# A nanobody against a DUF1330 protein

The target is a DUF1330 domain-containing protein from Actinobacillus ureae, and the binder is a nanobody. All structures and binding outcomes described here come from computational prediction, not measurement.

Target sequence: MPIHLRIIFIKSFYGVVKMKKSLAVILLGITAFAQAESVKPAYVIGETEVLDIDKLQPYRTKMPETLKPYGGRFLARGAEPIMVEGQASKWRVVIIGFDNLALAKEWYGSVAYSAIRPIRQSSTNSRVMIVEGLPAETK

Starting nanobody, numbered sequentially along the chain: QVQLQESGGGLVQPGGSLRLSCAASGSTSSIFVMGWYRQAPGKQRELVAAIDTKGTTAYADSVKGRFTISRDNAKNTVYLQMNSLKPEDTAVYYCTAIGGIGGRPYWGQGTQVTVSS

Co-folded model of the target and the binder:
């Protein structure tokens, strides 16, 4: 009877509750291993043509505050892209980094961001996407 | 499709109170955030307050401490309690309903609030 099999029986709903009893450290190994492999950053990428800069201004002022609870950070904020191939348009690129996909989704769906999102949607033509990145490589 | 119906606007003296209501109908299962914007004559529409299905709120700085947003999820209805009203609060108040990922906002017809002595 393999008590310490790490694969089959010791899922999270048992280990957390009963770790005070002298059993059974195997769940810790599984969760630590899974966590190390699954940490991937996420990126929110916005492609924006500004239609009405004055109407957009309240969004520009408030939007950075909405990122803070989720650890969102600007990696690019509307700098004019250098077009190296393909058709150009009057659009800018915003890139926001998050520590993981869940945080990026939680930010986008937060009440604070959702409440101001209509301002961007009515003052720009834009596409907004969330892309999961690769974890840091290990050798 | 979502339809929004506002009620509760009117004329009130400075320092008075009003309570706005907005009921959502139609395809309401996709609504995540409901809220209020307002528009005074000659001005752009501005956020007043918003609330999600969990009761988390956001307010404009100009109304914090005076206005309270609340929600009855069973009725898909949002309320705005407006206290200590000022002439600067005079505007048409629009209800909005915002879907989750990528959803465009739905807007009500608006209800007039006038604060005048």

The site is largely helical and centres on target residues Y108 to S122. Initially, the binder's CDR1 and CDR2 gather around target V111, its framework meets target A115 and I119, and its CDR3 lies against target Y108, R117 and P118. Each design makes one substitution in the incumbent, the best binder so far.

## 1. G102->N

Once G102->N is introduced in CDR3, the predicted interaction weakens sharply. The glycine backbone hydrogen-bonds to target Y108, whereas the asparagine variant has no reliable pose. The loop may need a shape or close approach that only glycine allows. The starting design remains the incumbent.

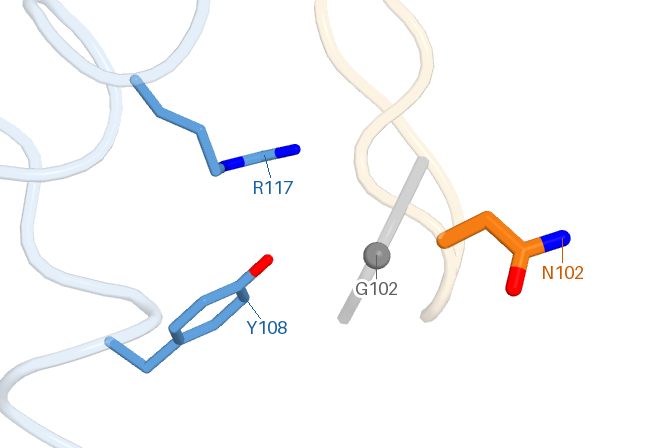
G102->N, laid onto the earlier pose near target Y108 and R117, with the old side chain gray, the new one orange and target residues blue. Throughout, dashed lines are the polar contacts of just the one model drawn; only those that persist from model to model count as bonds in the text.

## 2. G99->L

G99->L, also in CDR3, raises predicted affinity. The glycine's backbone hydrogen bond to target R117 disappears, as does that of binder G103, and leucine makes no lasting contact here. These changes do not explain the gain, though leucine may restrict a flexible loop. This design becomes the incumbent.

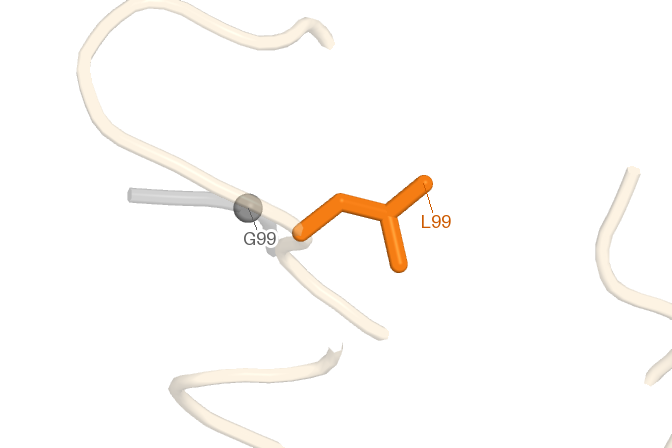
G99->L, with no target residue close enough to be drawn.

## 3. P105->L

After P105->L in CDR3, predicted affinity is much lower. Leucine rests against target P118, as proline does. However, binder V33 and A50 part from target S114 and A115, and binder G102 loses a backbone hydrogen bond to target Q121, while binder G103 regains its bond to target R117. The bulkier side chain may shift the binder's seating. Proline stays.

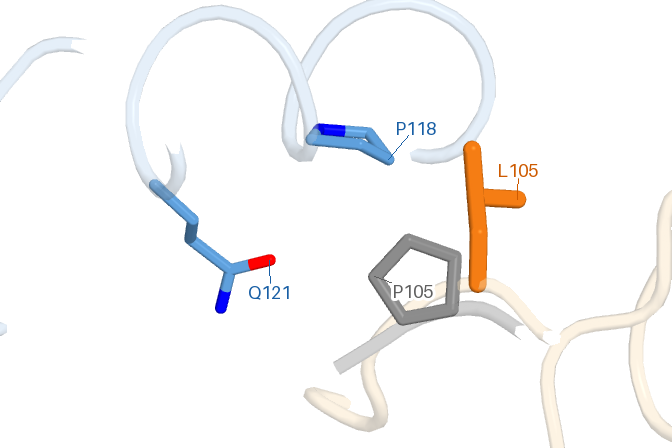
P105->L beside target P118 and Q121.

## 4. G102->K

With G102->K, the modelled interaction is far weaker. The glycine's backbone bond to target Q121 gives way to a glancing contact with target R117, although binder I101 reaches target G109 and binder G103 bonds to target R117. Charge repulsion is possible, but neutral asparagine also fares badly, so losing glycine is the likelier cause. The incumbent stands.

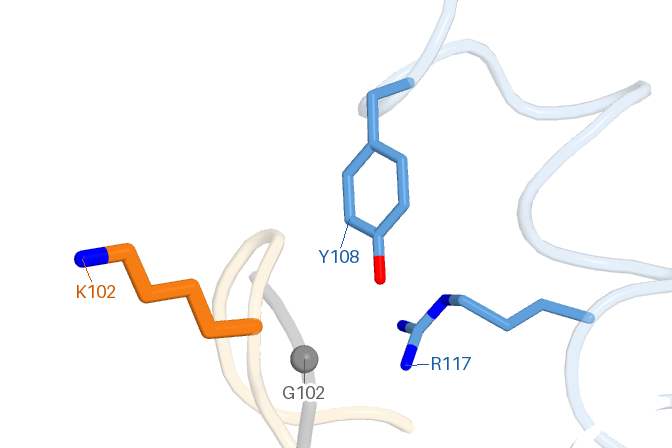
G102->K near target Y108 and R117.

## 5. T56->N

T56->N in CDR2 increases the expected affinity. Both side chains lie against target V111, and no new hydrogen bond to the target appears, so the contacts leave the improvement unexplained. This design becomes the incumbent, carrying L99 and N56.

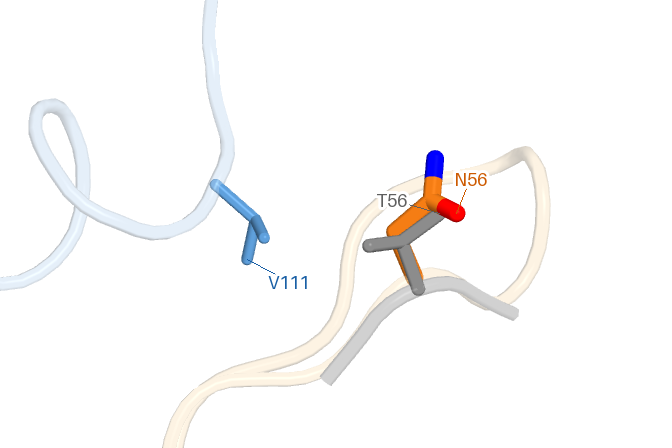
T56->N beside target V111.

## 6. G102->N

After G102->N on this newer background, computed affinity is far lower. Glycine grazes target Y108, R117 and Q121; asparagine grazes only Y108 and R117. Binder V33, G103 and W107 lose contacts with target S114, Q121 and P118, respectively, and binder D61 approaches the similarly charged target E65. Binder A58 and I101 gain packing, apparently too little to offset the wider disturbance. Glycine is retained.

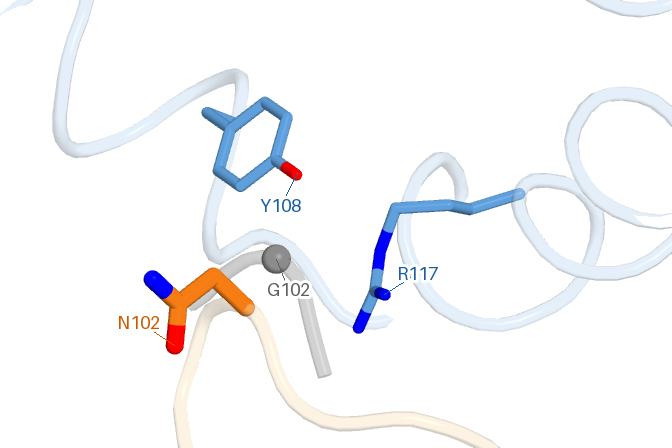
G102->N near target Y108 and R117.

## 7. A58->G

Once A58->G is made in CDR2, the predicted interaction weakens greatly. Alanine lightly touches target V111 and A112, while glycine only brushes V111. Binder N56 also comes away from target V111, though binder Q44 gains a hydrogen bond to the backbone of target K55. The alanine methyl may help hold CDR2 in place. The incumbent is unchanged.

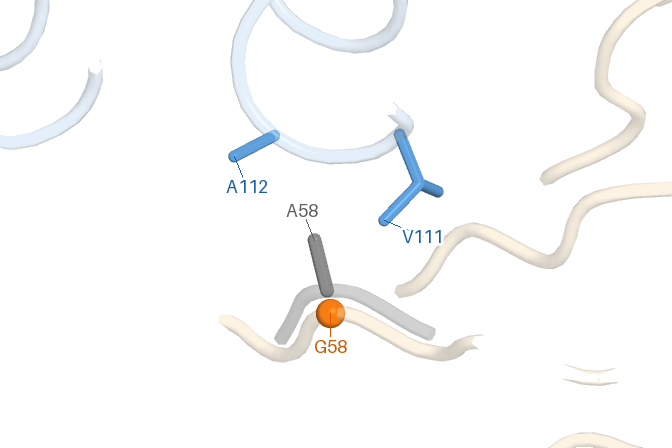
A58->G near target V111 and A112.

## 8. R104->Y

R104->Y in CDR3 leaves predicted affinity about the same. Arginine only skims target Q121, whereas the tyrosine packs against it. The position appears tolerant, with neither the positive charge nor the added packing decisive. Arginine stays.

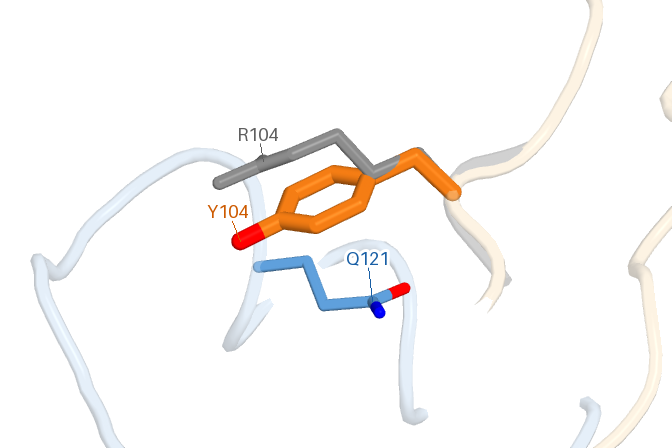
R104->Y beside target Q121.

## 9. D52->T

After D52->T in CDR2, expected affinity is much lower. Aspartate sits against target V111, and threonine's methyl group might seem a better partner for valine, yet the variant cannot be placed with confidence. The carboxylate may help organize the loop, though the contacts do not establish this. The incumbent stands.

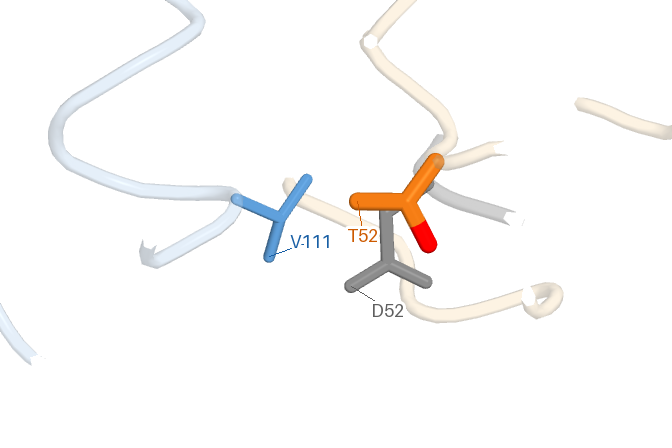
D52->T beside target V111.

## 10. A50->G

With A50->G in CDR2, the modelled interaction weakens substantially. Alanine packs against target A115; glycine loses that contact and merely grazes target V111, from which binder N56 also withdraws. Removing the methyl probably leaves a gap in a close nonpolar fit. Alanine is kept.

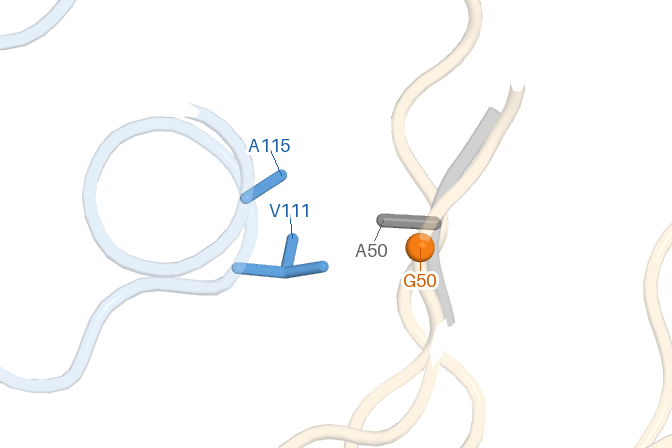
A50->G near target V111 and A115.

## 11. F32->H

F32->H in CDR1 raises predicted affinity. Histidine preserves phenylalanine's packing against target G109 and adds a hydrogen bond to that residue's backbone, while binder A58 settles against target V111. Glycine leaves its backbone accessible, which plausibly suits a flat ring bearing polar nitrogens. This design becomes the incumbent, with H32, N56 and L99.

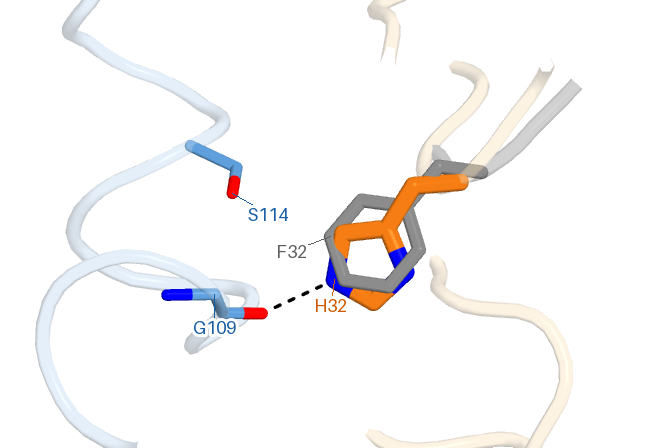
F32->H near target G109 and S114.

## 12. I98->Q

After I98->Q in CDR3, computed affinity is essentially the same. Isoleucine packs against target S114 and P118. Glutamine keeps the P118 contact and hydrogen-bonds to target R117 and the backbone of target S114; binder Q44 and I101 also gain packing. In exchange, binder V33 leaves target V111, and binder L99 and G103 lose the backbone bonds they make in the incumbent to target R117 and Q121. Gains and losses seem to cancel, and isoleucine stays.

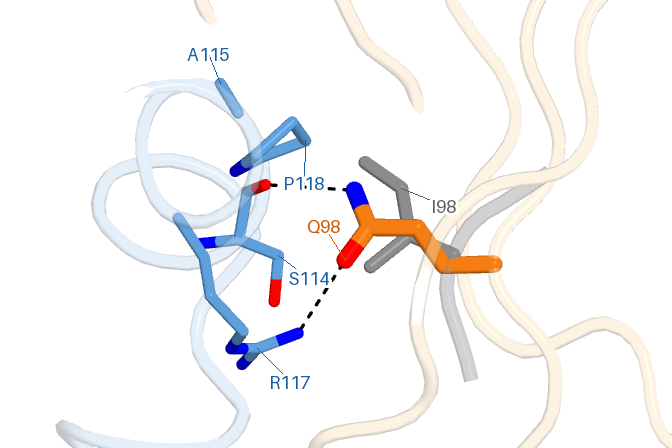
I98->Q among target S114, A115, R117 and P118.

## 13. I98->W

Once I98->W is introduced, the predicted interaction weakens. Tryptophan extends isoleucine's packing to target A115 and hydrogen-bonds to the backbone of target S114, with binder Q44 and I101 again gaining contacts. But binder Y37, A50 and N56 separate from target I119, A115 and V111, respectively. The large ring probably makes its contacts at its neighbours' expense. The incumbent stands.

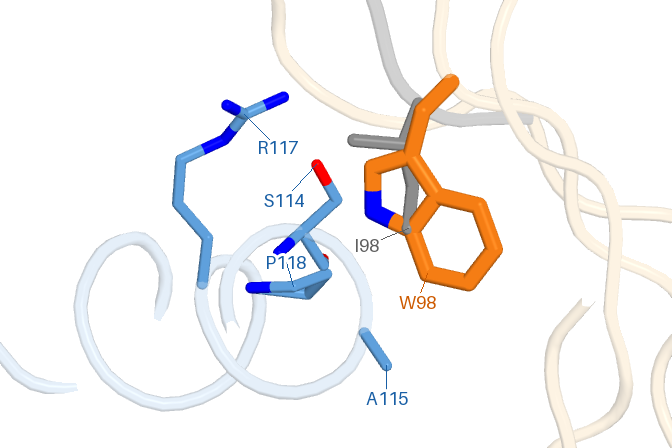
I98->W among target S114, A115, R117 and P118.

## 14. V33->S

V33->S in CDR1 lowers expected affinity considerably. Valine packs against target V111 and S114, while the smaller, polar serine only brushes S114. Binder G103 gains a backbone bond to target R117, which apparently cannot replace the lost nonpolar surface. Valine is retained.

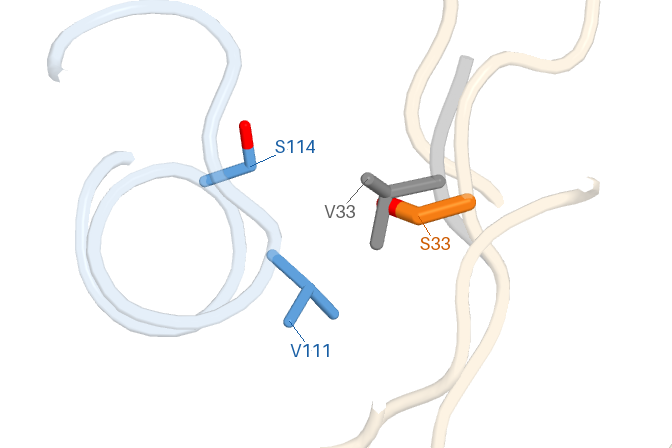
V33->S near target V111 and S114.

## 15. P105->M

After P105->M, predicted affinity is far lower. Methionine keeps proline's contact with target P118, but binder A50 leaves target A115, binder A58 slides from target V111 to A112, and binder G103 switches its backbone bond from target Q121 to R117. As with leucine, extra bulk appears to displace the interface. The incumbent is unchanged.

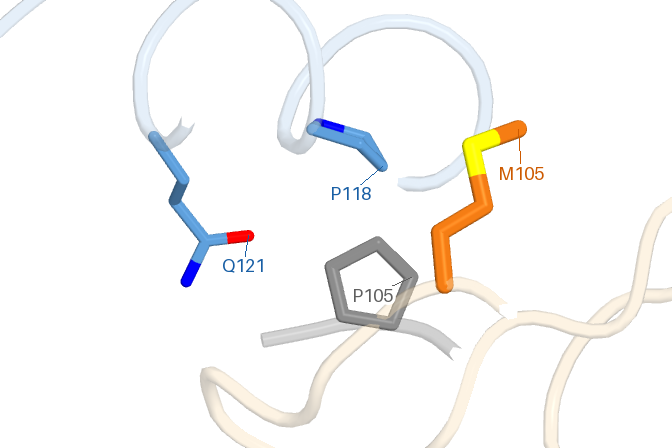
P105->M beside target P118 and Q121.

## 16. P105->S

With P105->S, the modelled interaction holds at about the same strength. Serine also rests against target P118. Binder H32 and A50 lose packing on target G109 and A115, while binder I98 reaches A115, and binder Q44 and G102 form hydrogen bonds with target D54 and Y108. Given the leucine and methionine results, compactness seems to matter more than the proline ring. Proline stays.

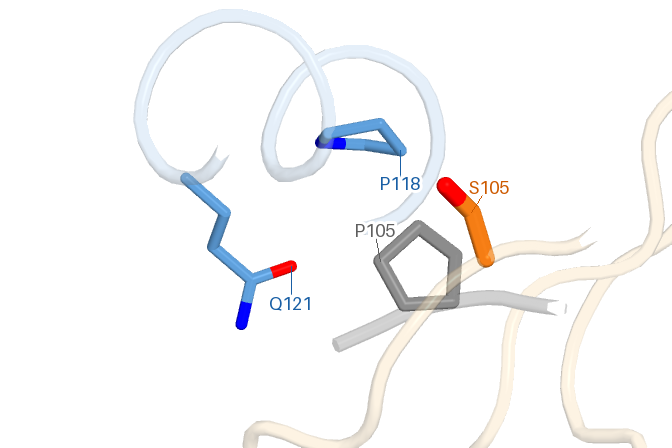
P105->S beside target P118 and Q121.

## 17. D52->W

D52->W causes a large drop in predicted affinity. Aspartate's contact with target V111 gives way to a complex with no dependable pose. Tryptophan may crowd the helix, but the much smaller threonine does similar harm, suggesting a need for aspartate's particular shape or charge. The incumbent stands.

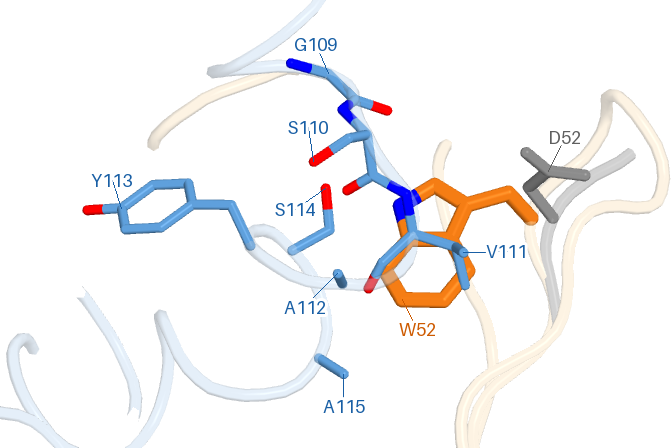
D52->W, laid onto the earlier pose beside target residues G109 to A115.

## What the target wants from a binder

The best design is design 11, which combines F32->H + T56->N + G99->L. Its interface is confidently modelled, and its predicted affinity is far above that of the starting nanobody.

Final sequence: QVQLQESGGGLVQPGGSLRLSCAASGSTSSIHVMGWYRQAPGKQRELVAAIDTKGNTAYADSVKGRFTISRDNAKNTVYLQMNSLKPEDTAVYYCTAILGIGGRPYWGQGTQVTVSS

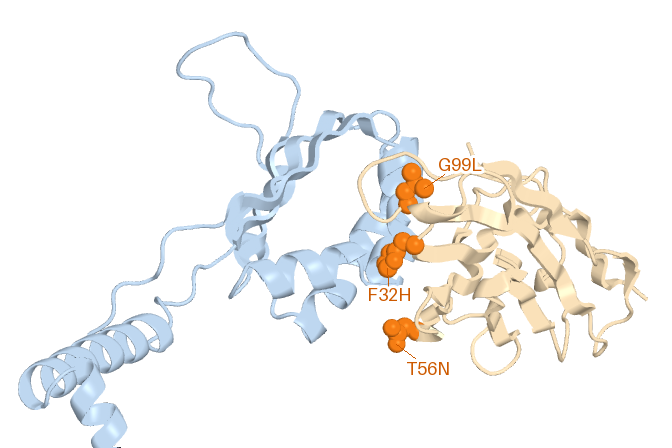
The whole final complex, with the target pale blue, the binder pale orange and the side chains that differ from the start as orange spheres.

Around target V111, S114 and A115, the predictions favor a close fit of small side chains: nonpolar V33, A50 and A58 on the binder, together with D52 and N56. At target G109, they favor a ring that can also hydrogen-bond, as binder H32 does. Binder Y37 and L47 pack against target I119 and A115, respectively, and binder D61 forms a salt bridge with target K62, although these framework positions are untested.

In CDR3, the predictions favor leucine over glycine at 99 and glycine at 102, whose backbones finally bond to target R117 and Q121, respectively. Target P118 is best met by a medium side chain at binder position 98, isoleucine or glutamine, and a compact one at 105, proline or serine. Position 104 accepts arginine or tyrosine.

The predictions disfavor trimming binder V33, A50 or A58, replacing D52 or G102, and adding bulk at 98 or 105. An extra contact is a poor guide by itself, because it often comes at the cost of others across the helix.